The target is a bacterial PIN domain-containing protein, and the binder is a nanobody; residues in both are numbered sequentially along the chains shown.

Target sequence: MIAVDTNIIVRLLTNDDVSQARRAAEIIRNNEVFVTKTVLLETEWVLRYAYRIDRNTLADSVKRFLSLSNVHAEDPGSVTKAISWHESGLDFADALHLASANRAEKFVTFDRDMVKKSKEITDRYIPEVVEA

Starting nanobody: QVQLQESGGGLVQAGGSLRLSCAASGTINSLPTMGWYRQAPGKEREFVAAISGFGRTDYADSVKGRFTISRDNAKNTVYLQMNSLKPEDTAVYYCAVAYFAFVGPEDVDYWGQGTQVTVSS

Predicted structure:
């Protein structure tokens, strides 16, 4: 099993450098691949910021990558929830932080937008998001 | 599910031109790589051309300078302009969509039904 960095995933998903994208595809095809939550955070940020990919396209691309039988996410239950909540309007970093905090009663933040958007989520296992 | 429908194939004389189109229907984002493969009778399906959602193109050596791939993301349609056609270009041409960069046909997520191109001498 190997772990891959953000650039491997970005090349695979965007195909914006033909030689590196082909190499990334070979690496992903020929290995059992582990993907950390920190790499997923960075991948989302790069795709959104650098490539200006819209929310739904980005969520779909990441879900398809993680659905590969040889690709294994860290904490896959939380990652799956985070993607779903991101599709519903929550920032991806916020969604992944919140999904990973599933043992907490409350999630405390200065971000009023996060507080507002979290109330639109229907998952009863989400910590209560409260303003500091 | 995505469905791919090719059009524009036919019979043309050597030196002639054809333009293939492939329209994708169903749920598809504008990010996937779209492209073309071809298969002559008794031969393996081979790569022809691909274009990423960001406009990066790749061509088989045998078609470079003669074929041009383009896409219209608003219509989810990919085009293959084939100029200076040779009898060796005779094949069934298949539209291909891949959500990831691909090395070969095993990485293609969706195939079209194919359109026949026949180049007579």
């Amino acid at each position: 099993m190997i772990a891959v960095d953000t650039n491997i995933i970005v090349r695979l998903l965007t195909n914006d450098d033909v030689s590196q994208a082909r190499r990334a595809a070979e690496i992903i095809r020929n290995n059992e691949v582990f993907v950390t939550k920190t790499v997923l955070l960075e991948t989302e940020w790069v795709l959104r910021y650098a490539y200006r990919i819209d929310r739904n396209t980005l969520a779909d691309s990441v879900k398809r990558f993680l659905s590969l039988s040889n690709v294994h996410a860290e904490d896959p239950g939380s990652v799956t929830k985070a993607i779903s909540w991101h599709e519903s309007g929550l920032d991806f970093a916020d969604a992944l932080h919140l999904a990973s905090a599933n043992r907490a009663e409350k999630f405390v933040t200065f971000d009023r937008d996060m507080v507002k958007k979290s109330k639109e989520i229907t998952d009863r296992y989400i910590p209560e998001v409260v303003e500091a | 599910q995505v469905q791919l429908q090719e059009s524009g194939g036919g019979l043309v004389q050597a030196g002639g031109s054809l333009r293939l189109s492939c329209a994708a229907s169903g749920t598809i984002n504008s990010l996937p790589t779209m492209g073309w493969y071809r298969q002559a009778p008794g031969k393996e399906r081979e790569f022809v051309a691909a274009i990423s959602g960001f406009g990066r193109t790749d061509y088989a050596d045998s078609v470079k300078g003669r074929f041009t791939i383009s896409r219209d993301n608003a219509k989810n349609t990919v085009y293959l302009q084939m100029n200076s056609l040779k009898p060796e270009d005779t094949a069934v041409y298949y539209c291909a969509v891949a959500y990831f960069a691909f090395v070969g046909p095993e990485d293609v997520d969706y195939w079209g039904q194919g359109t026949q191109v026949t180049v007579s001498s």

All structures and all effects on binding described here were computed by a prediction model; none was measured in a laboratory.

## Mutant 1: N29R/L31S

N29R/L31S, both in CDR1, scored far below the starting design, which remained the current lead. In that design, the binder's N29 packed against T57 and D60 of the target, while its L31 rested on the target's I53 and T57. The model could not settle on a placement for the mutant, so its new contacts are unknown. One likely factor is that serine is smaller and more polar than leucine, and so offers less to a greasy neighbor such as I53. The arginine was changed at the same time, so the blame cannot be divided.

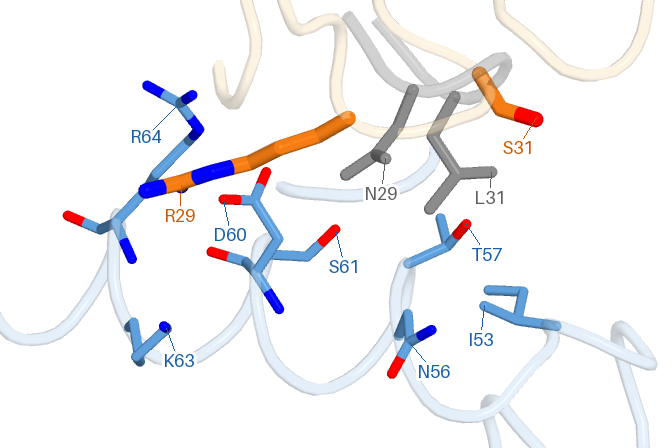
Mutations N29R and L31S laid onto the earlier design's pose, with old side chains in gray, new ones in orange and target residues including I53, T57 and D60 in blue. Throughout, dashed lines are the polar contacts of just the one model drawn; a bond that most other predictions lack is treated as absent in the text.

## Mutant 2: L31Y/F54I

L31Y/F54I, which paired a CDR1 mutation with one in CDR2, was predicted to diminish binding severely, and the current lead stayed as it was. There, the binder's L31 lay against the target's I53 and T57, and its F54 covered T14, Y51 and I53. The mutant's own contacts could not be read with any confidence. Tyrosine brings extra bulk and a polar hydroxyl to a spot held by a compact, greasy leucine, which may have fitted poorly, but F54I could equally have contributed.

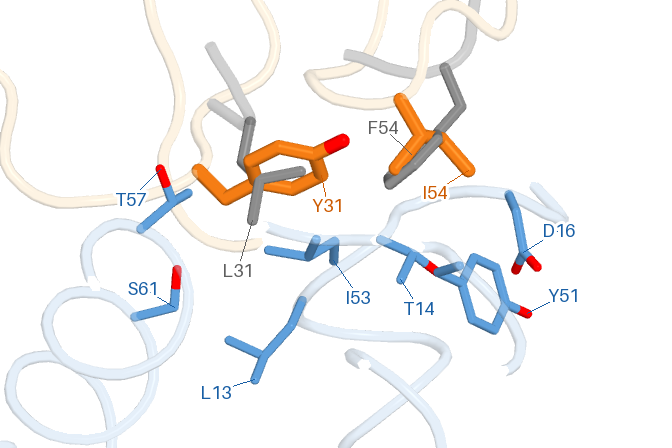
Close-up of L31Y and F54I with target residues including T14, Y51, I53 and T57.

## Mutant 3: A101L/F102W

A101L/F102W, two neighboring mutations in CDR3, proved far inferior by the score and was not carried forward. In the current lead, the binder's A101 shared a backbone-to-backbone hydrogen bond with the target's L12 and packed against L12, N15 and A21. F102 only grazed the target's R22 and A25. No reliable arrangement emerged for the mutant. Leucine is much larger than alanine, so crowding at position 101 is a reasonable inference, though the tryptophan beside it was also new.

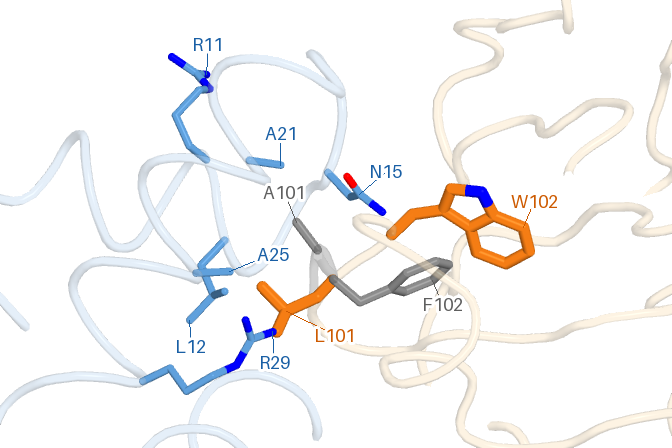
Close-up of A101L and F102W with target residues including L12, N15, A21 and A25.

## Mutant 4: F54V/V103I

F54V/V103I, one mutation in CDR2 and one in CDR3, scored above the starting design and became the current lead. The binder's position 54 gave up T14, Y51 and I53 of the target and packed against D16 instead. Position 103 exchanged the target's E26 and R29 for A25. The unmutated L31 shifted as well, from I53 and T57 to L13 and T14. These were trades rather than clear additions, so the contacts do not explain the gain, and neither mutation can be credited alone.

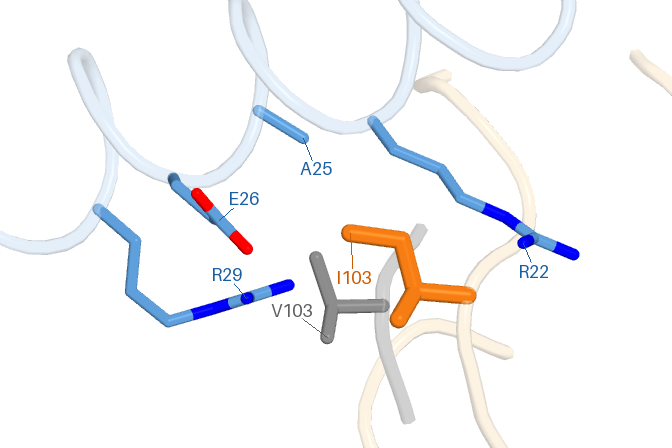
Close-up of V103I with target residues R22, A25, E26 and R29.

## Mutant 5: R56K/F102R

With R56K/F102R, in CDR2 and CDR3, the modelled interaction got stronger, and both mutations joined the current lead. The binder's K56 kept the packing against the target's D16 that R56 had made. R102, like the phenylalanine before it, touched the target only lightly, near N15 and R22. Elsewhere, the binder's I103 picked up R29, while D58 lost its salt bridge with R22. Lysine keeps the positive charge beside the acidic D16, which probably helped position 56 tolerate the swap; the source of the improvement itself remains unclear.

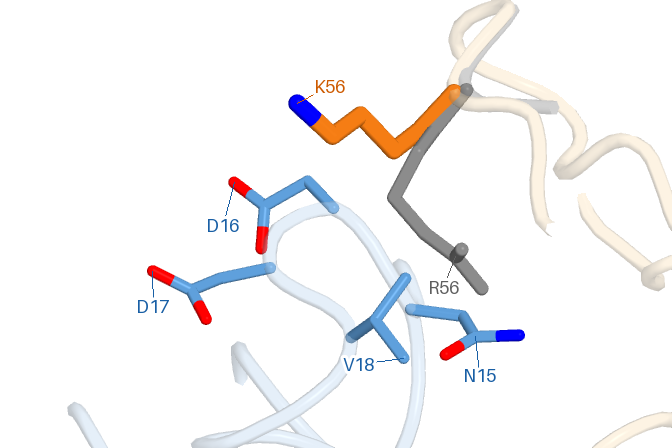
Close-up of R56K with target residues N15, D16, D17 and V18.

## Mutant 6: S52E/Y99V/A101S/D107N

S52E/Y99V/A101S/D107N, spread over CDR2 and CDR3, scored far below the current lead and was dropped. Before the change, the binder's S52 packed on the target's N15, Y99 on R64, and A101 on L12 and A21, with a backbone pairing to L12. D107 formed a salt bridge with the target's R29. The mutant's pose was too uncertain to show what replaced these contacts. Asparagine carries no charge, so the salt bridge to R29 could not have survived, a plausible part of the loss among four simultaneous mutations.

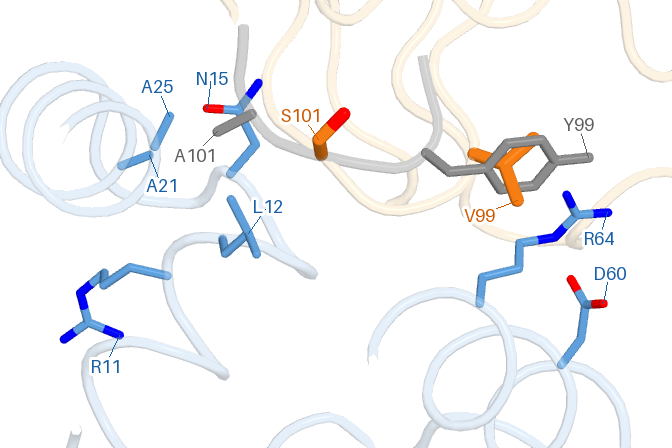
Mutations A101S and Y99V laid onto the earlier design's pose, with target residues including L12, N15, A21 and R64.

## Mutant 7: D58S/F100L

D58S/F100L, in CDR2 and CDR3, was predicted to weaken binding by a large margin, leaving the current lead in place. This time the model did give a readable interface. The binder's F100 had packed against L12, L13, R64, F65 and L68 of the target, whereas L100 kept only L12 and L68. At position 58, the aspartate's packing on the target's V18 faded to a slight touch, and the binder's E106 no longer packed on R29. Leucine is smaller than phenylalanine and has no ring, so it probably covered this greasy patch less well, although D58S may share the blame.

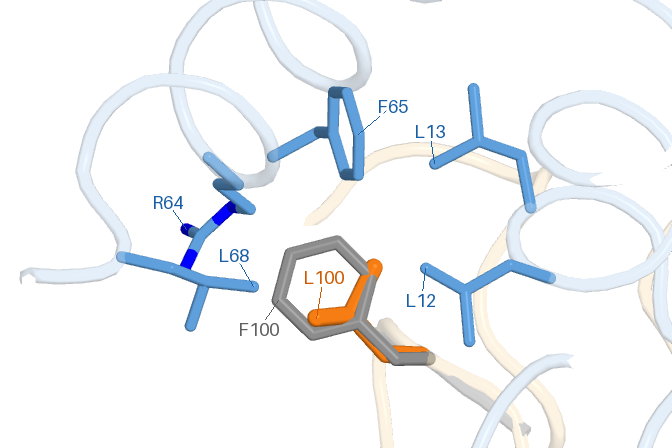
Close-up of F100L with target residues L12, L13, R64, F65 and L68.

## Mutant 8: L31P/V54S/D58I/D107L

L31P/V54S/D58I/D107L, covering all three CDRs, was far inferior by the score, and none of it was kept. In the current lead, the binder's L31 packed on the target's L13 and T14, V54 on D16, and D58 on V18, while D107 held its salt bridge to R29. The mutant had no dependable pose for comparison. Leucine at 107 cannot form that charged pair, which may have been costly, but the other three mutations obscure its share.

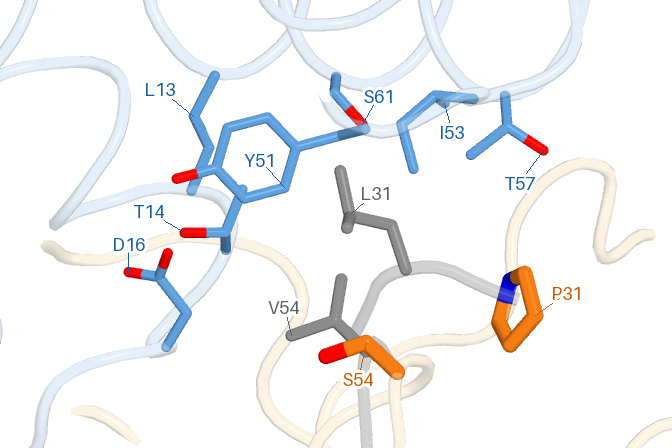
Mutations L31P and V54S laid onto the earlier design's pose, with target residues including L13, T14, D16 and I53.

## Mutant 9: S52R/F100L

S52R/F100L, in CDR2 and CDR3, landed far below the current lead, which did not change. The binder's S52 had packed against the target's N15, and F100 had filled the patch formed by L12, L13, R64, F65 and L68. What the new side chains did is unknown, because the predicted placement was unreliable. Arginine is far bulkier than serine and may have crowded the area around N15. F100L was again tested in company, so its own effect was still not isolated.

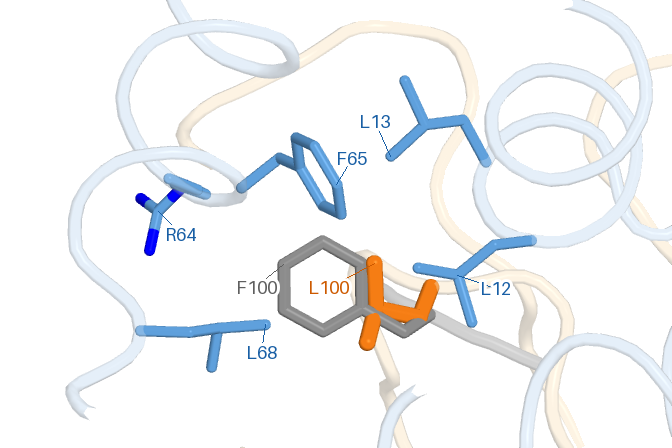
Mutation F100L laid onto the earlier design's pose, with target residues L12, L13, R64, F65 and L68.

## Mutant 10: L31I/T33I/Y99H/F100V

L31I/T33I/Y99H/F100V, split between CDR1 and CDR3, was predicted to diminish binding strongly and was set aside. In the current lead, the binder's L31 met L13 and T14 of the target, T33 hydrogen-bonded to N15, Y99 packed on R64, and F100 occupied its broad greasy patch. The model gave no trustworthy view of the mutant's interface. Isoleucine's side chain cannot form a hydrogen bond, so losing the T33 link to N15 is one likely cost, alongside the much smaller side chain at 100.

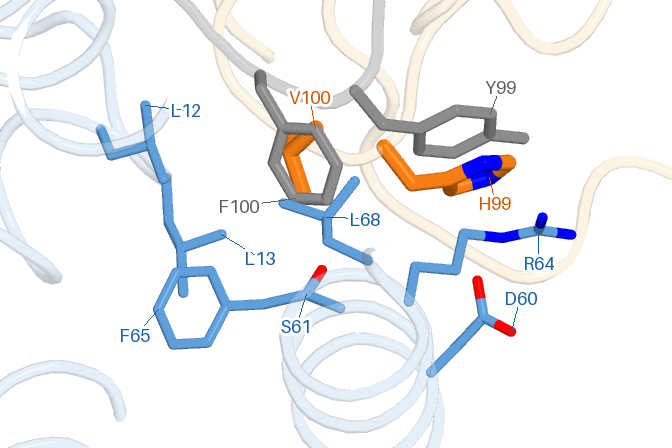
Close-up of F100V and Y99H with target residues including L12, L13, R64, F65 and L68.

## Mutant 11: S30G/R102Q

S30G/R102Q, in CDR1 and CDR3, scored below the current lead, though not drastically, and was not adopted. The backbone of the binder's G30 gained a hydrogen bond to the target's D60, where S30 had only brushed D54 and T57. Q102 grazed N15 and R22 just as R102 had. Nearby, the binder's N29 swapped its packing on T57 and its hydrogen bond to D60 for packing on D60. L31 left L13, packed on I53 and made a backbone hydrogen bond to S61. Gains and losses were mixed, and the contacts do not account for the lower score.

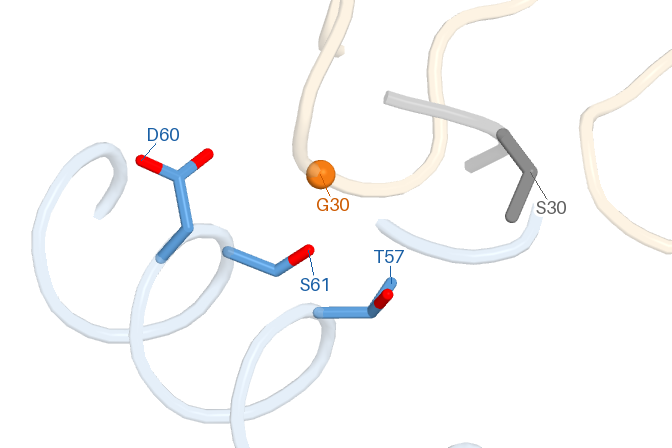
Close-up of S30G, with the old binder laid onto the new pose and target residues T57, D60 and S61.

## Mutant 12: V54R/I103T

V54R/I103T, in CDR2 and CDR3, was much worse by the score, so the current lead stood. The binder's V54 had packed on the target's D16. I103 had packed on A25, E26 and R29 and made a backbone hydrogen bond to R22. The mutant's pose could not be trusted. An arginine near acidic D16 might look attractive on charge alone, so the result is not one that simple charge matching anticipates, and the contacts leave it unexplained.

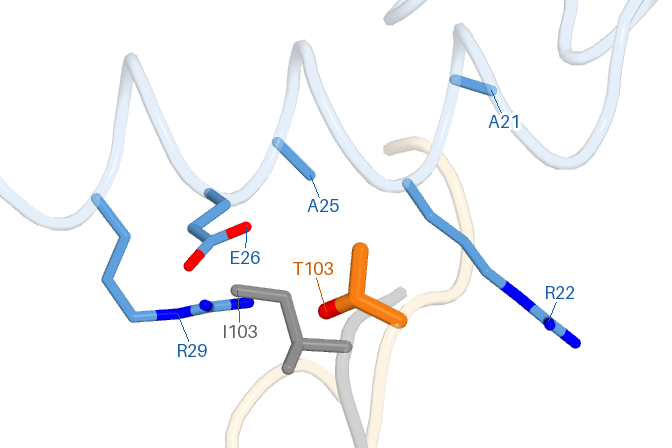
Close-up of I103T with target residues A21, R22, A25, E26 and R29.

## Mutant 13: K56M/R102S

K56M/R102S, in CDR2 and CDR3, made the modelled interaction far weaker, and neither mutation was retained. M56 still packed on the target's D16, and S102 gained a hydrogen bond to R22. The backbone of the binder's A101 also gained one to N15. Against that, the binder's I103 lost its packing on A25, E26 and R29. Methionine is uncharged, so it probably gave up the attraction between lysine and D16 even though the two residues still touched.

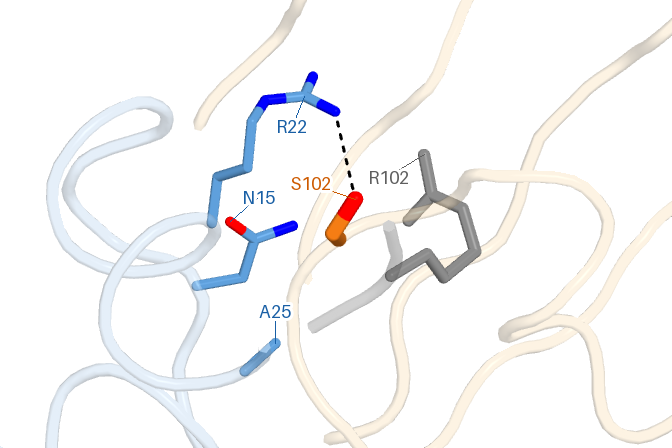
Close-up of R102S with target residues N15, R22 and A25.

## Mutant 14: L31F/V54L

L31F/V54L, in CDR1 and CDR2, scored far below the current lead and went no further. The binder's F31 left L13 and T14 of the target for I53 and T57, while L54 left D16 for T14 and Y51. N29 lost its packing on T57 and its hydrogen bond to D60, gaining a backbone hydrogen bond to T57. S52 lost its packing on N15. Both new side chains are bulkier than the old ones, which may have displaced their neighbors, but the two effects cannot be separated.

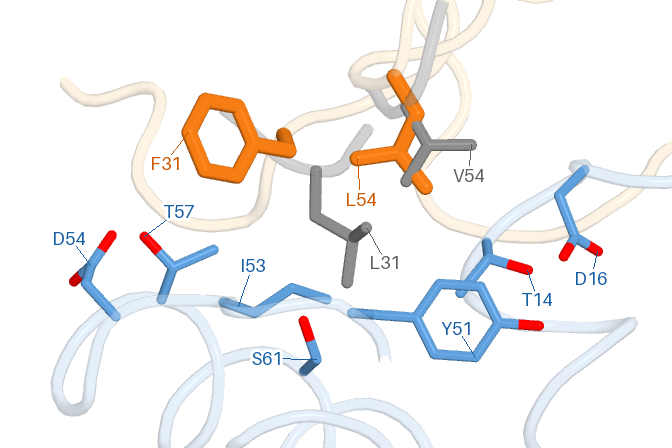
Close-up of L31F and V54L with target residues including T14, D16, Y51, I53 and T57.

## Mutant 15: P32A/S52A/Y99F/I103T

P32A/S52A/Y99F/I103T, across all three CDRs, was superior by the score, and all four mutations entered the current lead. Position 32 had no steady contact with the target before or after. A52 still packed on the target's N15, and F99 still packed on R64. T103 kept A25 and E26 but lost R29 and the backbone hydrogen bond to R22. In CDR1, the binder's N29 gained a hydrogen bond to S61 and S30 one to T57, while L31 exchanged L13 for I53. The added CDR1 hydrogen bonds may have contributed, but no single mutation can claim the gain.

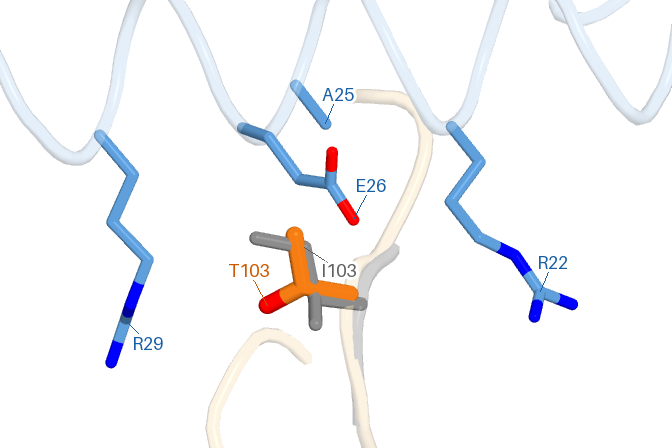
Close-up of I103T with target residues R22, A25, E26 and R29.

## Mutant 16: L31F/T103S

L31F/T103S, in CDR1 and CDR3, was predicted to diminish binding greatly, and the current lead held. F31 kept L31's contacts with T14, I53 and T57 of the target and added L47 and S61. S103 lost the threonine's packing on A25 and E26, gaining a hydrogen bond to R29. Serine lacks threonine's methyl group, so weaker packing beside A25 is a plausible cost. The wider reach of F31 evidently did not compensate in the model.

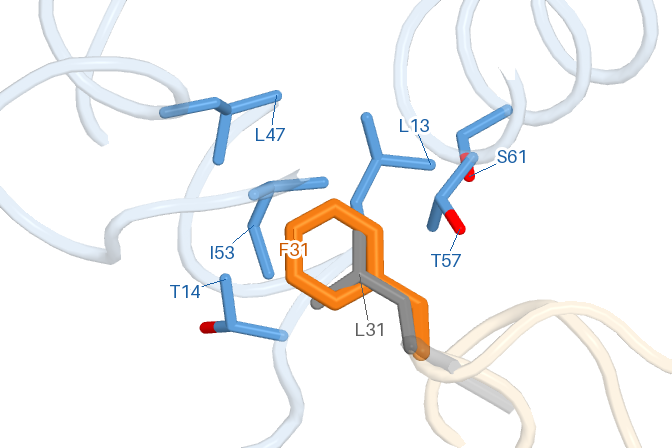
Close-up of L31F with target residues including T14, L47, I53, T57 and S61.

## Mutant 17: D58P/F99Y

D58P/F99Y, in CDR2 and CDR3, scored below the current lead, by less than the large drops seen earlier, and was not carried forward. P58 still packed on the target's V18, and Y99 still packed on R64. The binder's V54 gained T14, while A52 lost N15. Proline removed the negative charge at 58 and tyrosine restored a hydroxyl at 99, but the contacts changed so little that they do not show which mattered.

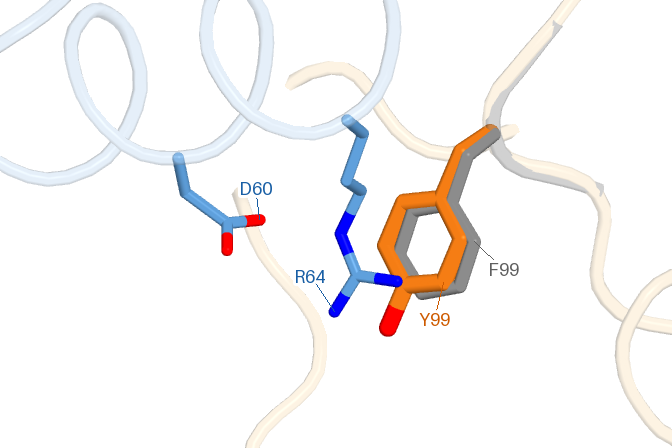
Close-up of F99Y with target residues D60 and R64.

## What this target wants from a binder

The best design overall was the lead set by P32A/S52A/Y99F/I103T. It also carried F54V, R56K and F102R, and it scored far above the starting nanobody.

Final nanobody: QVQLQESGGGLVQAGGSLRLSCAASGTINSLATMGWYRQAPGKEREFVAAIAGVGKTDYADSVKGRFTISRDNAKNTVYLQMNSLKPEDTAVYYCAVAFFARTGPEDVDYWGQGTQVTVSS

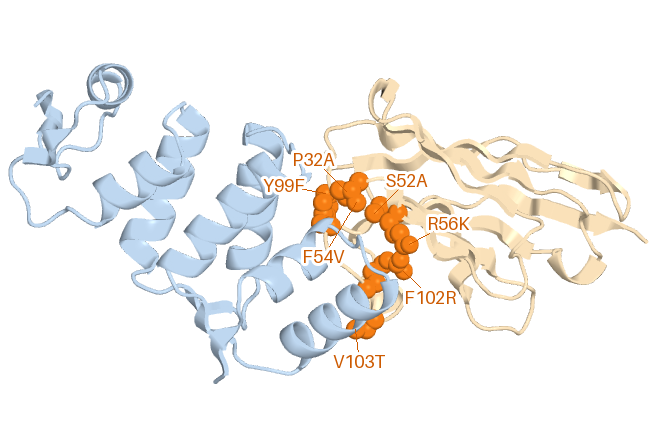
The whole final complex, with the target in pale blue, the binder in pale orange and the side chains that differ from the start as orange spheres.

The predictions favor a CDR3 that fills the greasy patch around the target's L12, L13, F65 and L68 with a large aromatic side chain. F100 did this, and every mutant with leucine or valine there fell far behind, though always alongside other mutations. Next to it, a small A101 pairing with L12 through its backbone was favored; leucine and serine both appeared in poor mutants. At 99, an aromatic ring against R64 looked suitable, with phenylalanine in the best design.

Charge mattered at the edges. Acidic D107 and E106 paired with the target's R29, and mutants that neutralized D107 scored far lower; E106 was never varied. A positive side chain at 56 suited the target's D16, whereas methionine accompanied a large loss.

In CDR1, the predictions favored leucine at 31, near T14, I53 and T57, and a hydrogen-bonding threonine at 33, facing N15. In CDR2, a small residue at 52 and valine at 54 belonged to the best design, while glutamate or arginine at 52 is best avoided. Aspartate at 58 outlasted every replacement tried. At 103, threonine beside A25 and E26 was accepted in one combination but not in another, a reminder that most of these lessons come from mutations made together and remain tentative.